Biochemist: The target is a putative bacterial pterin-4-alpha-carbinolamine dehydratase: MGKVQPLSRSEVDDALKGMKDWRLENDSLKAVFTFKDFKNAFDFMRKVAQIAEEMNHHPAWSNVYNKVTFALYTHDAGNKVSEKDVALARRVSGLLQAS

The starting nanobody, numbered sequentially along its chain, is: EVQLVESGGGVVQPGGSLRLSCAASGFTFSRAMLYWYRQAAGIERELIASILNDEYTYYVDSVKGRFTISRDNSENTMYLQMNSLRAEDTGLYYCARMEFTPVNEPKPVYEMFEYWGQGTLVTVSS

A model of the two together, with the target as the first chain:
Amino acid sequence: MGKVQPLSRSEVDDALKGMKDWRLENDSLKAVFTFKDFKNAFDFMRKVAQIAEEMNHHPAWSNVYNKVTFALYTHDAGNKVSEKDVALARRVSGLLQAS
Amino acid sequence: EVQLVESGGGVVQPGGSLRLSCAASGFTFSRAMLYWYRQAAGIERELIASILNDEYTYYVDSVKGRFTISRDNSENTMYLQMNSLRAEDTGLYYCARMEFTPVNEPKPVYEMFEYWGQGTLVTVSS
């Protein structure tokens, strides 16, 4: 089968154990990240854009002032979470240092 | 303390090659976001290549196919292999580290910090 398969609920739950910034909501991986100011938020978005282009998988996201909000899902998986969304979420979190 | 020290610059003829090094210390090298920038006289520094999160490389179009970024985690050193050099590649080459670091809060607020080397000069002249 050449189609993208959505992950089961248990597969998503397992992936989320290692990704504390993300939650499953309305069939999407959701996160909100807050930055010191708009410049820092936009710099972060520029780096996410590079990752998205390399993966050929692009987030549904928005930016308001110093906040960047993500909703990750895969159109070809029936607008549900696939391995692509988990991979992107991990890379996005990987740009941010743990405290 | 974060330290970045570039080396390997010099004078080379058009069509030639150079390999730049960036020796790094004061941070976890293997997971760092690392960049090469260059600055020609009279213009702002421009990003030319990056290696992000240990996995992804990026090149600006003007160097793609000619320059290769790499890292050696055992030596804490990043490299820039520059081939088919042109006069317009002349400039001061910097390595840089950029990171998003949380500040004090129950909910983290991120700020990007930039760390720069002092640069190594590359001159491509006939």

Structural biologist: All structures and binding changes here are computed predictions, not measurements.

Biochemist: Is the variant with binder Met33 to Ala expected to keep, gain or lose binding?

Structural biologist: It is likely to lose a great deal, so the starting design remains the reference. Met33, in CDR1, rests against target Lys47 and Leu95. With alanine there is no reliable binding arrangement, perhaps because the interface, as it stands, needs that nonpolar bulk.

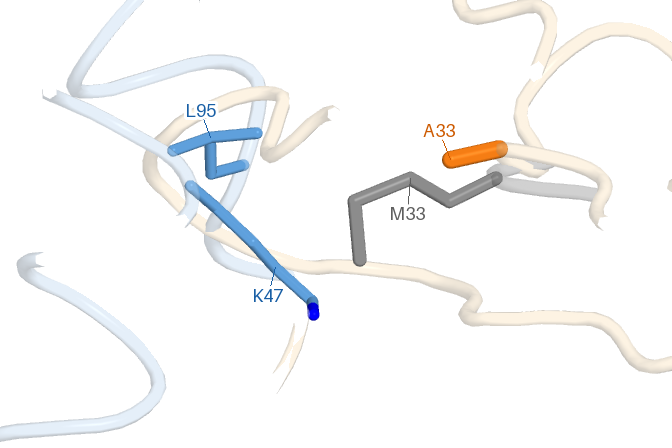
Binder Met33 to Ala is overlaid on the starting pose, with the old side chain gray, the new one orange, and target Lys47 and Leu95 blue. Here and below, any dashes link polar atoms that lie close in one sampled model; the description keeps to bonds found in a majority of the models.

Biochemist: Might Glu99 to Gln with Thr101 to Lys, in CDR3, bind more poorly?

Structural biologist: No, it should bind better, and it becomes the reference. Glu99 hydrogen-bonds to target Gln97, whereas the neutral glutamine bonds to the backbone of target Ala98 and touches Ser99. Binder Thr101 only grazes the target, and Lys101 makes no lasting contact. Elsewhere, binder Arg97 gains a backbone partner in target Ser99, while binder Phe100 loses its bond to target Gln97. The loop seems to resettle against the target's C-terminal residues, though neither mutation can be credited alone.

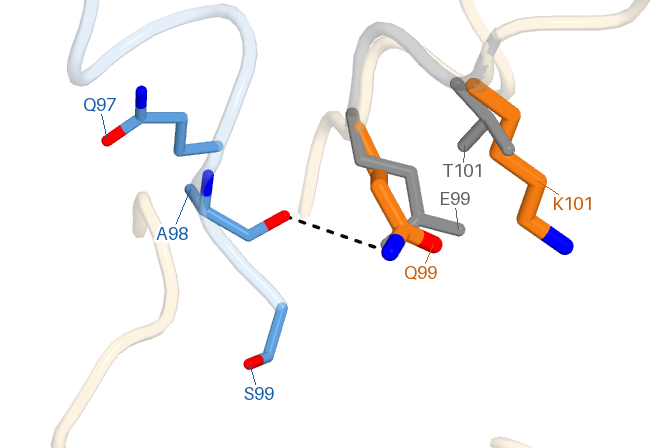
Binder Glu99 to Gln and Thr101 to Lys are shown with target Gln97, Ala98 and Ser99.

Biochemist: Does combining Arg31 to Phe, Tyr56 to Arg and Phe100 to Tyr, one in each CDR, hurt binding?

Structural biologist: Yes, predicted binding suffers, and the reference stays. Phe31 settles against target Ser99, but Arg56 puts a positive charge beside target Arg91. Tyr100 keeps the contacts with target Phe35, Phe44 and Leu96 and bonds to the Phe44 backbone. Charge repulsion or a hydroxyl in that greasy patch could be responsible.

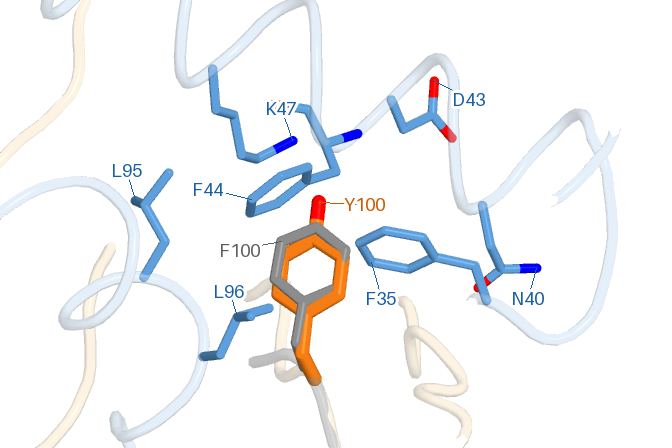
Binder Phe100 to Tyr is shown among target residues including Phe35, Phe44 and Leu96.

Biochemist: How does binding shift, if at all, with binder Met33 to Ala, Met98 to Val and Pro108 to Leu?

Structural biologist: It shifts upward in the prediction, giving a new reference. In CDR3, Val98 sits against target Lys47, which methionine only brushes, while Leu108 stays marginal. Ala33 gives up most of its contact, but binder Tyr56 gains hydrogen bonds to the backbone of target Glu54 and Met55, and binder Leu52 reaches target Arg91. The cost of losing Met33 apparently depends on the surrounding sequence.

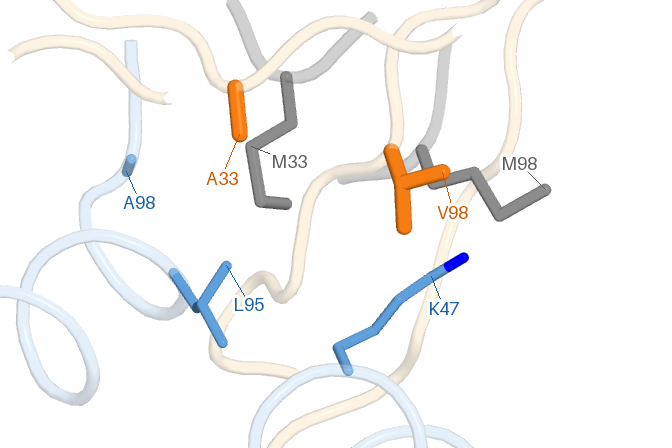
Binder Met33 to Ala and Met98 to Val are shown with target Lys47, Leu95 and Ala98.

Biochemist: Should Tyr56 to Ile, in CDR2, keep, gain or lose binding?

Structural biologist: It is likely to lose binding, and is dropped. Isoleucine still touches target Glu54 and Arg91, but loses Met55 and both backbone hydrogen bonds. This single mutation suggests that tyrosine's reach and hydroxyl matter here.

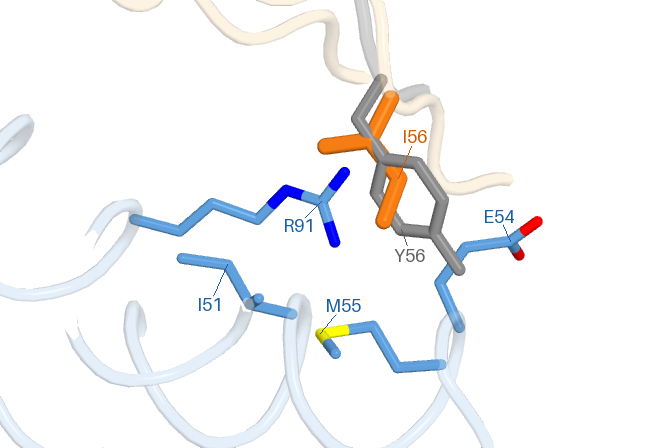
Binder Tyr56 to Ile is shown with target Ile51, Glu54, Met55 and Arg91.

Biochemist: Might Leu108 to Gly with Tyr110 to Phe, in CDR3, bind more poorly?

Structural biologist: No, binding should be similar, and the reference stands. Position 108 hardly meets the target either way. Phe110 retains the backbone-to-backbone hydrogen bonds with target Thr34 and Lys36 and the packing against Phe35 and Leu96, so this hydroxyl looks dispensable.

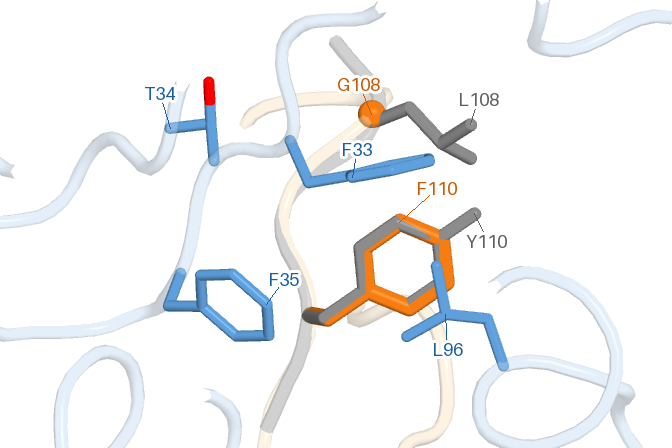
Binder Tyr110 to Phe and Leu108 to Gly are shown with target Phe33, Thr34, Phe35 and Leu96.

Biochemist: Do Pro106 to Ala, Leu108 to Gly and Met112 to Pro together hurt the nanobody's binding?

Structural biologist: Yes, severely by prediction, with no dependable pose, so none is kept. In the reference, Pro106 and Leu108 contribute little contact, but Met112 leans on target Asp43 and bonds through its backbone to target Asn40. Proline lacks an amide hydrogen and restricts the backbone, making it a suspect, although the other mutations could also loosen CDR3.

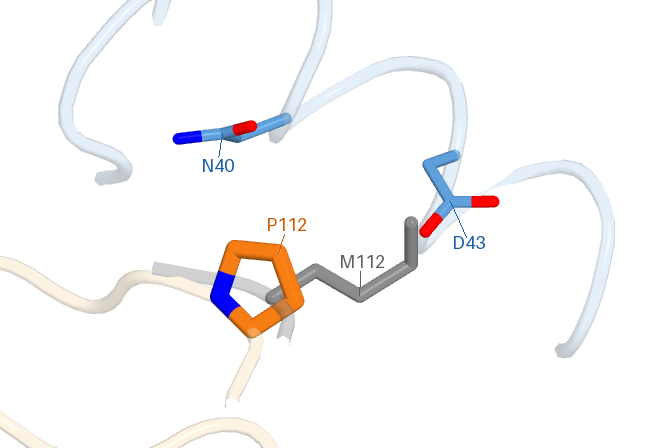
Binder Met112 to Pro is shown with target Asn40 and Asp43.

Biochemist: Which way, if any, does binding move with Tyr58 to Phe in CDR2 and Tyr110 to Arg in CDR3?

Structural biologist: It is predicted to move downward, leaving the reference in place. Position 58 trades target Gln50 for Ile51 and Glu54. Arg110 preserves tyrosine's contacts and adds a bond to the backbone of target Leu96, while binder Tyr56 loses its bond to target Met55. That loss, or a charge beside nonpolar residues, may outweigh the addition.

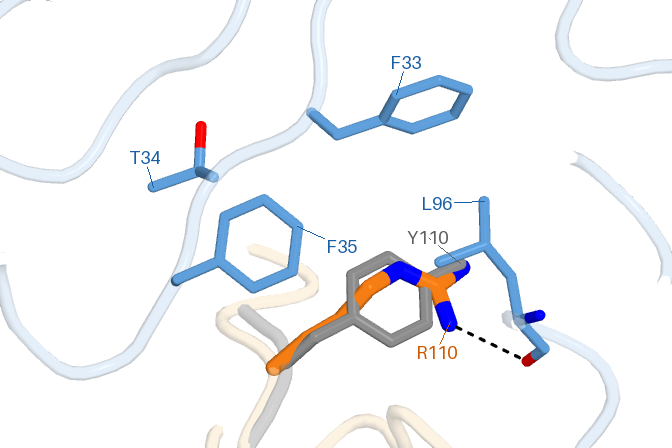
Binder Tyr110 to Arg is shown with target Phe33, Thr34, Phe35 and Leu96.

Biochemist: Is Pro102 to Leu, in CDR3, expected to keep, gain or lose binding?

Structural biologist: It is likely to gain, and becomes the reference. Neither residue holds a steady contact with the target, though binder Val109 now meets target Lys36. The contacts explain little; removing proline may let the loop settle differently.

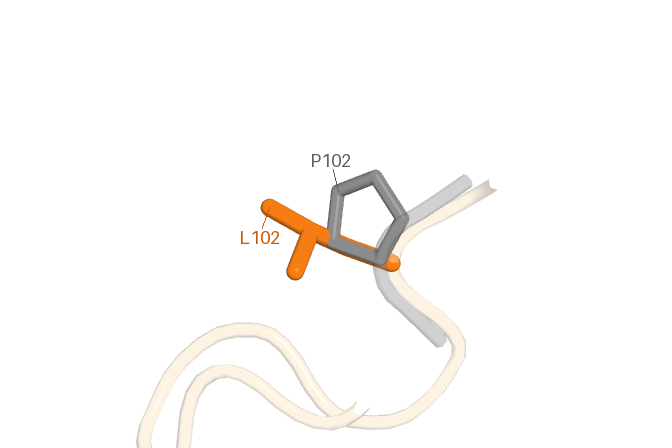
Binder Pro102 to Leu is shown with no target residue near enough to draw.

Biochemist: Might the CDR3 variant with Arg97 to Ser, Val98 to Asp and Tyr110 to Trp bind more poorly?

Structural biologist: Yes, much poorer binding is expected, so it is set aside. Asp98 forms a salt bridge with target Lys47, and Trp110 extends to target Gln97 and Ala98. However, Ser97 loses the bond to target Ser99, and binder Tyr37 and Tyr56 lose theirs to target Lys47 and Glu54, respectively. The new contacts apparently cannot repay those losses.

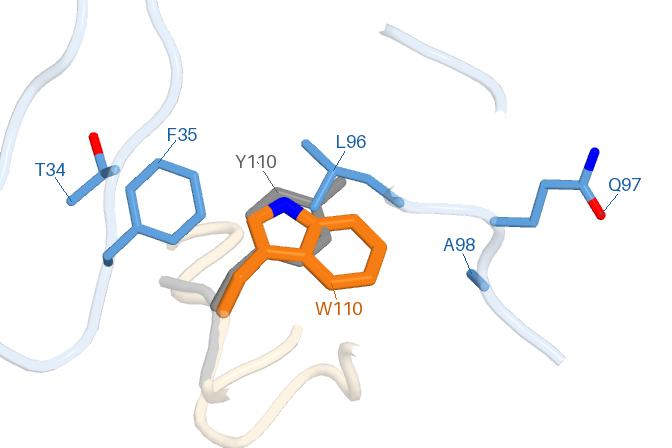
Binder Tyr110 to Trp is shown with target Thr34, Phe35, Leu96, Gln97 and Ala98.

Biochemist: Does binder Val109 to Ile hurt binding?

Structural biologist: No, predicted binding is essentially unchanged, and valine stays. Both branched side chains lie against target Phe35 and Lys36, and the extra carbon finds no new partner.

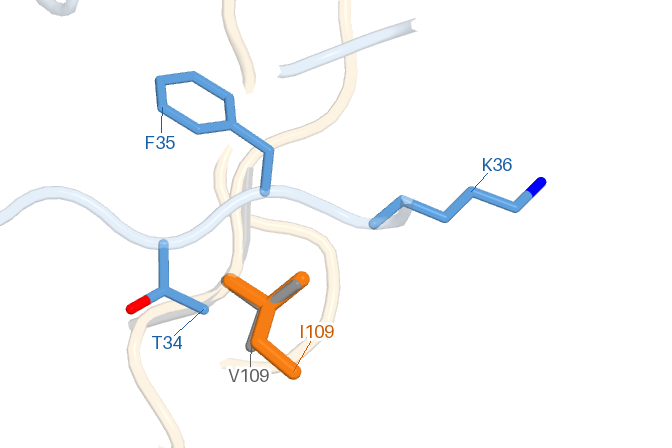
Binder Val109 to Ile is shown with target Thr34, Phe35 and Lys36.

Biochemist: How does binding shift, if at all, with binder Gln99 to Ala?

Structural biologist: No real shift is predicted, so glutamine remains. In this reference it only skims target Ala98 and Ser99, and alanine likewise skims Leu95 and Gln97. The side chain seems to contribute little at this stage.

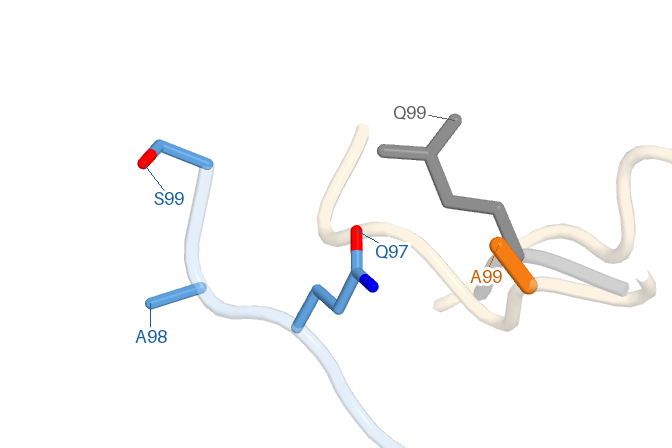
Binder Gln99 to Ala is shown with target Gln97, Ala98 and Ser99.

Biochemist: Should the nanobody keep, gain or lose binding with Tyr56 to Trp, Gln99 to Met and Glu111 to Tyr?

Structural biologist: It is likely to lose binding, and the reference holds. Trp56 adds contact with target Ile51, and Met99 with target Gln97. But tryptophan lacks tyrosine's backbone hydrogen bonds, and Tyr111 touches target Lys36 without glutamate's salt bridge. Extra packing seems a poor exchange for those polar interactions.

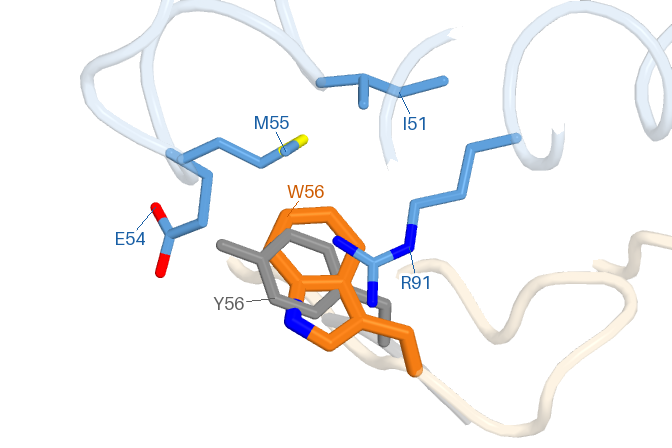
Binder Tyr56 to Trp is shown with target Ile51, Glu54, Met55 and Arg91.

Biochemist: Might Tyr35 to Arg in CDR1, with Tyr56 to Asn in CDR2, bind more poorly?

Structural biologist: Yes, far poorer binding is expected, and neither is kept. Tyr35 lies along target Lys47; arginine bonds to target Gln50 but brings a like charge near that lysine. The short Asn56 has no stable contact, and binder Asp54 loses its salt bridge to target Arg91. Repulsion and a loosened CDR2 may both contribute.

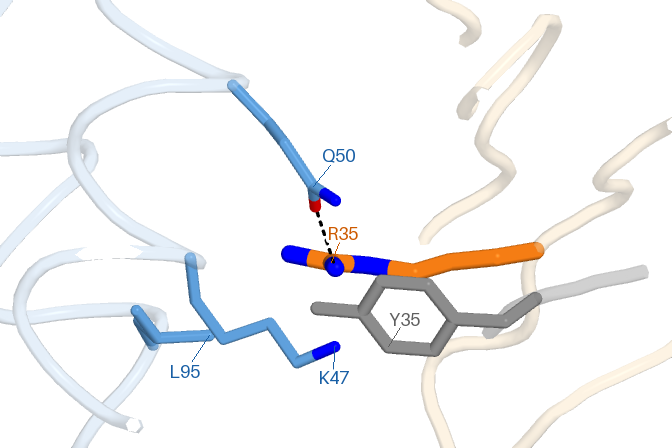
Binder Tyr35 to Arg is shown with target Lys47, Gln50 and Leu95.

Biochemist: Does combining binder Tyr58 to Glu, Phe100 to Trp and Tyr110 to Thr hurt binding?

Structural biologist: Yes, the predicted loss is large, so the reference is unchanged. Glu58 keeps target Gln50 but also meets Ile51 and the similarly charged Glu54. Trp100 loses target Leu95, and Thr110 keeps its backbone bonds but loses target Leu96. Poorer coverage of the nonpolar patch is a plausible cause, though the effects cannot be separated.

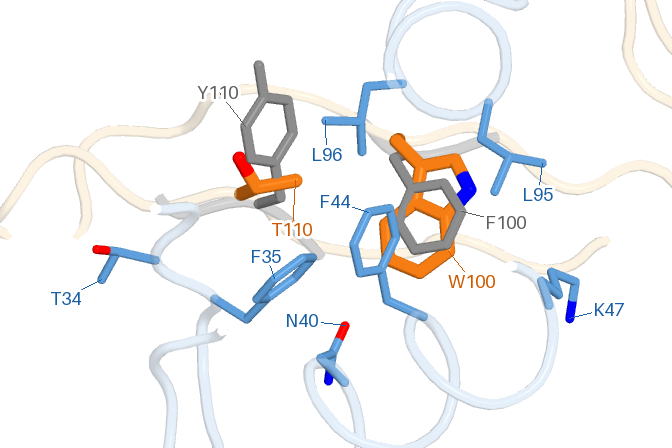
Binder Phe100 to Trp and Tyr110 to Thr are shown among target residues including Phe35, Phe44, Leu95 and Leu96.

Biochemist: How does binding respond to binder Tyr56 to Gln, Val98 to Met and Tyr110 to Val?

Structural biologist: It falls sharply in the prediction, and the variant is dropped. No trustworthy pose emerges, so its contacts are unknown. It replaces the ring beside target Glu54 and Met55, the valine on target Lys47 and the ring on target Phe35 and Leu96, perhaps weakening several anchors at once.

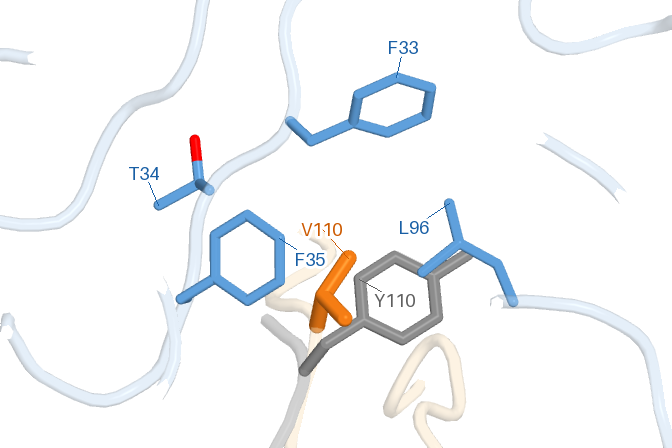
Binder Tyr110 to Val is shown with target Phe33, Thr34, Phe35 and Leu96.

Biochemist: Which design is best overall?

Structural biologist: The nanobody carrying Met33 to Ala, Met98 to Val, Glu99 to Gln, Thr101 to Lys and Pro102 to Leu. Its interface is confidently modelled, and it is predicted to bind far better than the start.

Its sequence is: EVQLVESGGGVVQPGGSLRLSCAASGFTFSRAALYWYRQAAGIERELIASILNDEYTYYVDSVKGRFTISRDNSENTMYLQMNSLRAEDTGLYYCARVQFKLVNEPKLVYEMFEYWGQGTLVTVSS

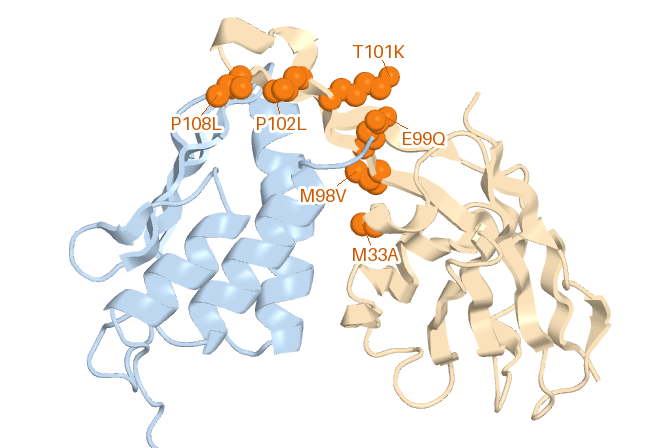
The final complex is shown with the target pale blue, the binder pale orange and the mutated side chains as orange spheres.

Biochemist: What does this target want from a binder?

Structural biologist: The predictions favor aromatic CDR3 residues over the nonpolar patch of target Phe35, Phe44, Leu95 and Leu96: phenylalanine at binder position 100, and tyrosine or phenylalanine at 110, whose backbone pairs with target Thr34 and Lys36. Nearby, they favor valine or isoleucine at 109, Glu111 opposite target Lys36, and a backbone at 112 able to bond to target Asn40.

In CDR2 they favor Tyr56, bonding to the backbone of target Glu54 and Met55, with binder Asp54 pairing with target Arg91. The best design also surrounds target Lys47 with binder Tyr35, Tyr37 and Val98, holds target Ser99 with binder Arg97, and benefits from leucine over proline at 102.

They disfavor replacing binder Tyr56. Less certainly, because those mutations come in combinations, they disfavor positive charges beside target Lys47 or Arg91, proline at binder 112, small residues at 110, and extra bulk bought at the cost of hydrogen bonds or salt bridges.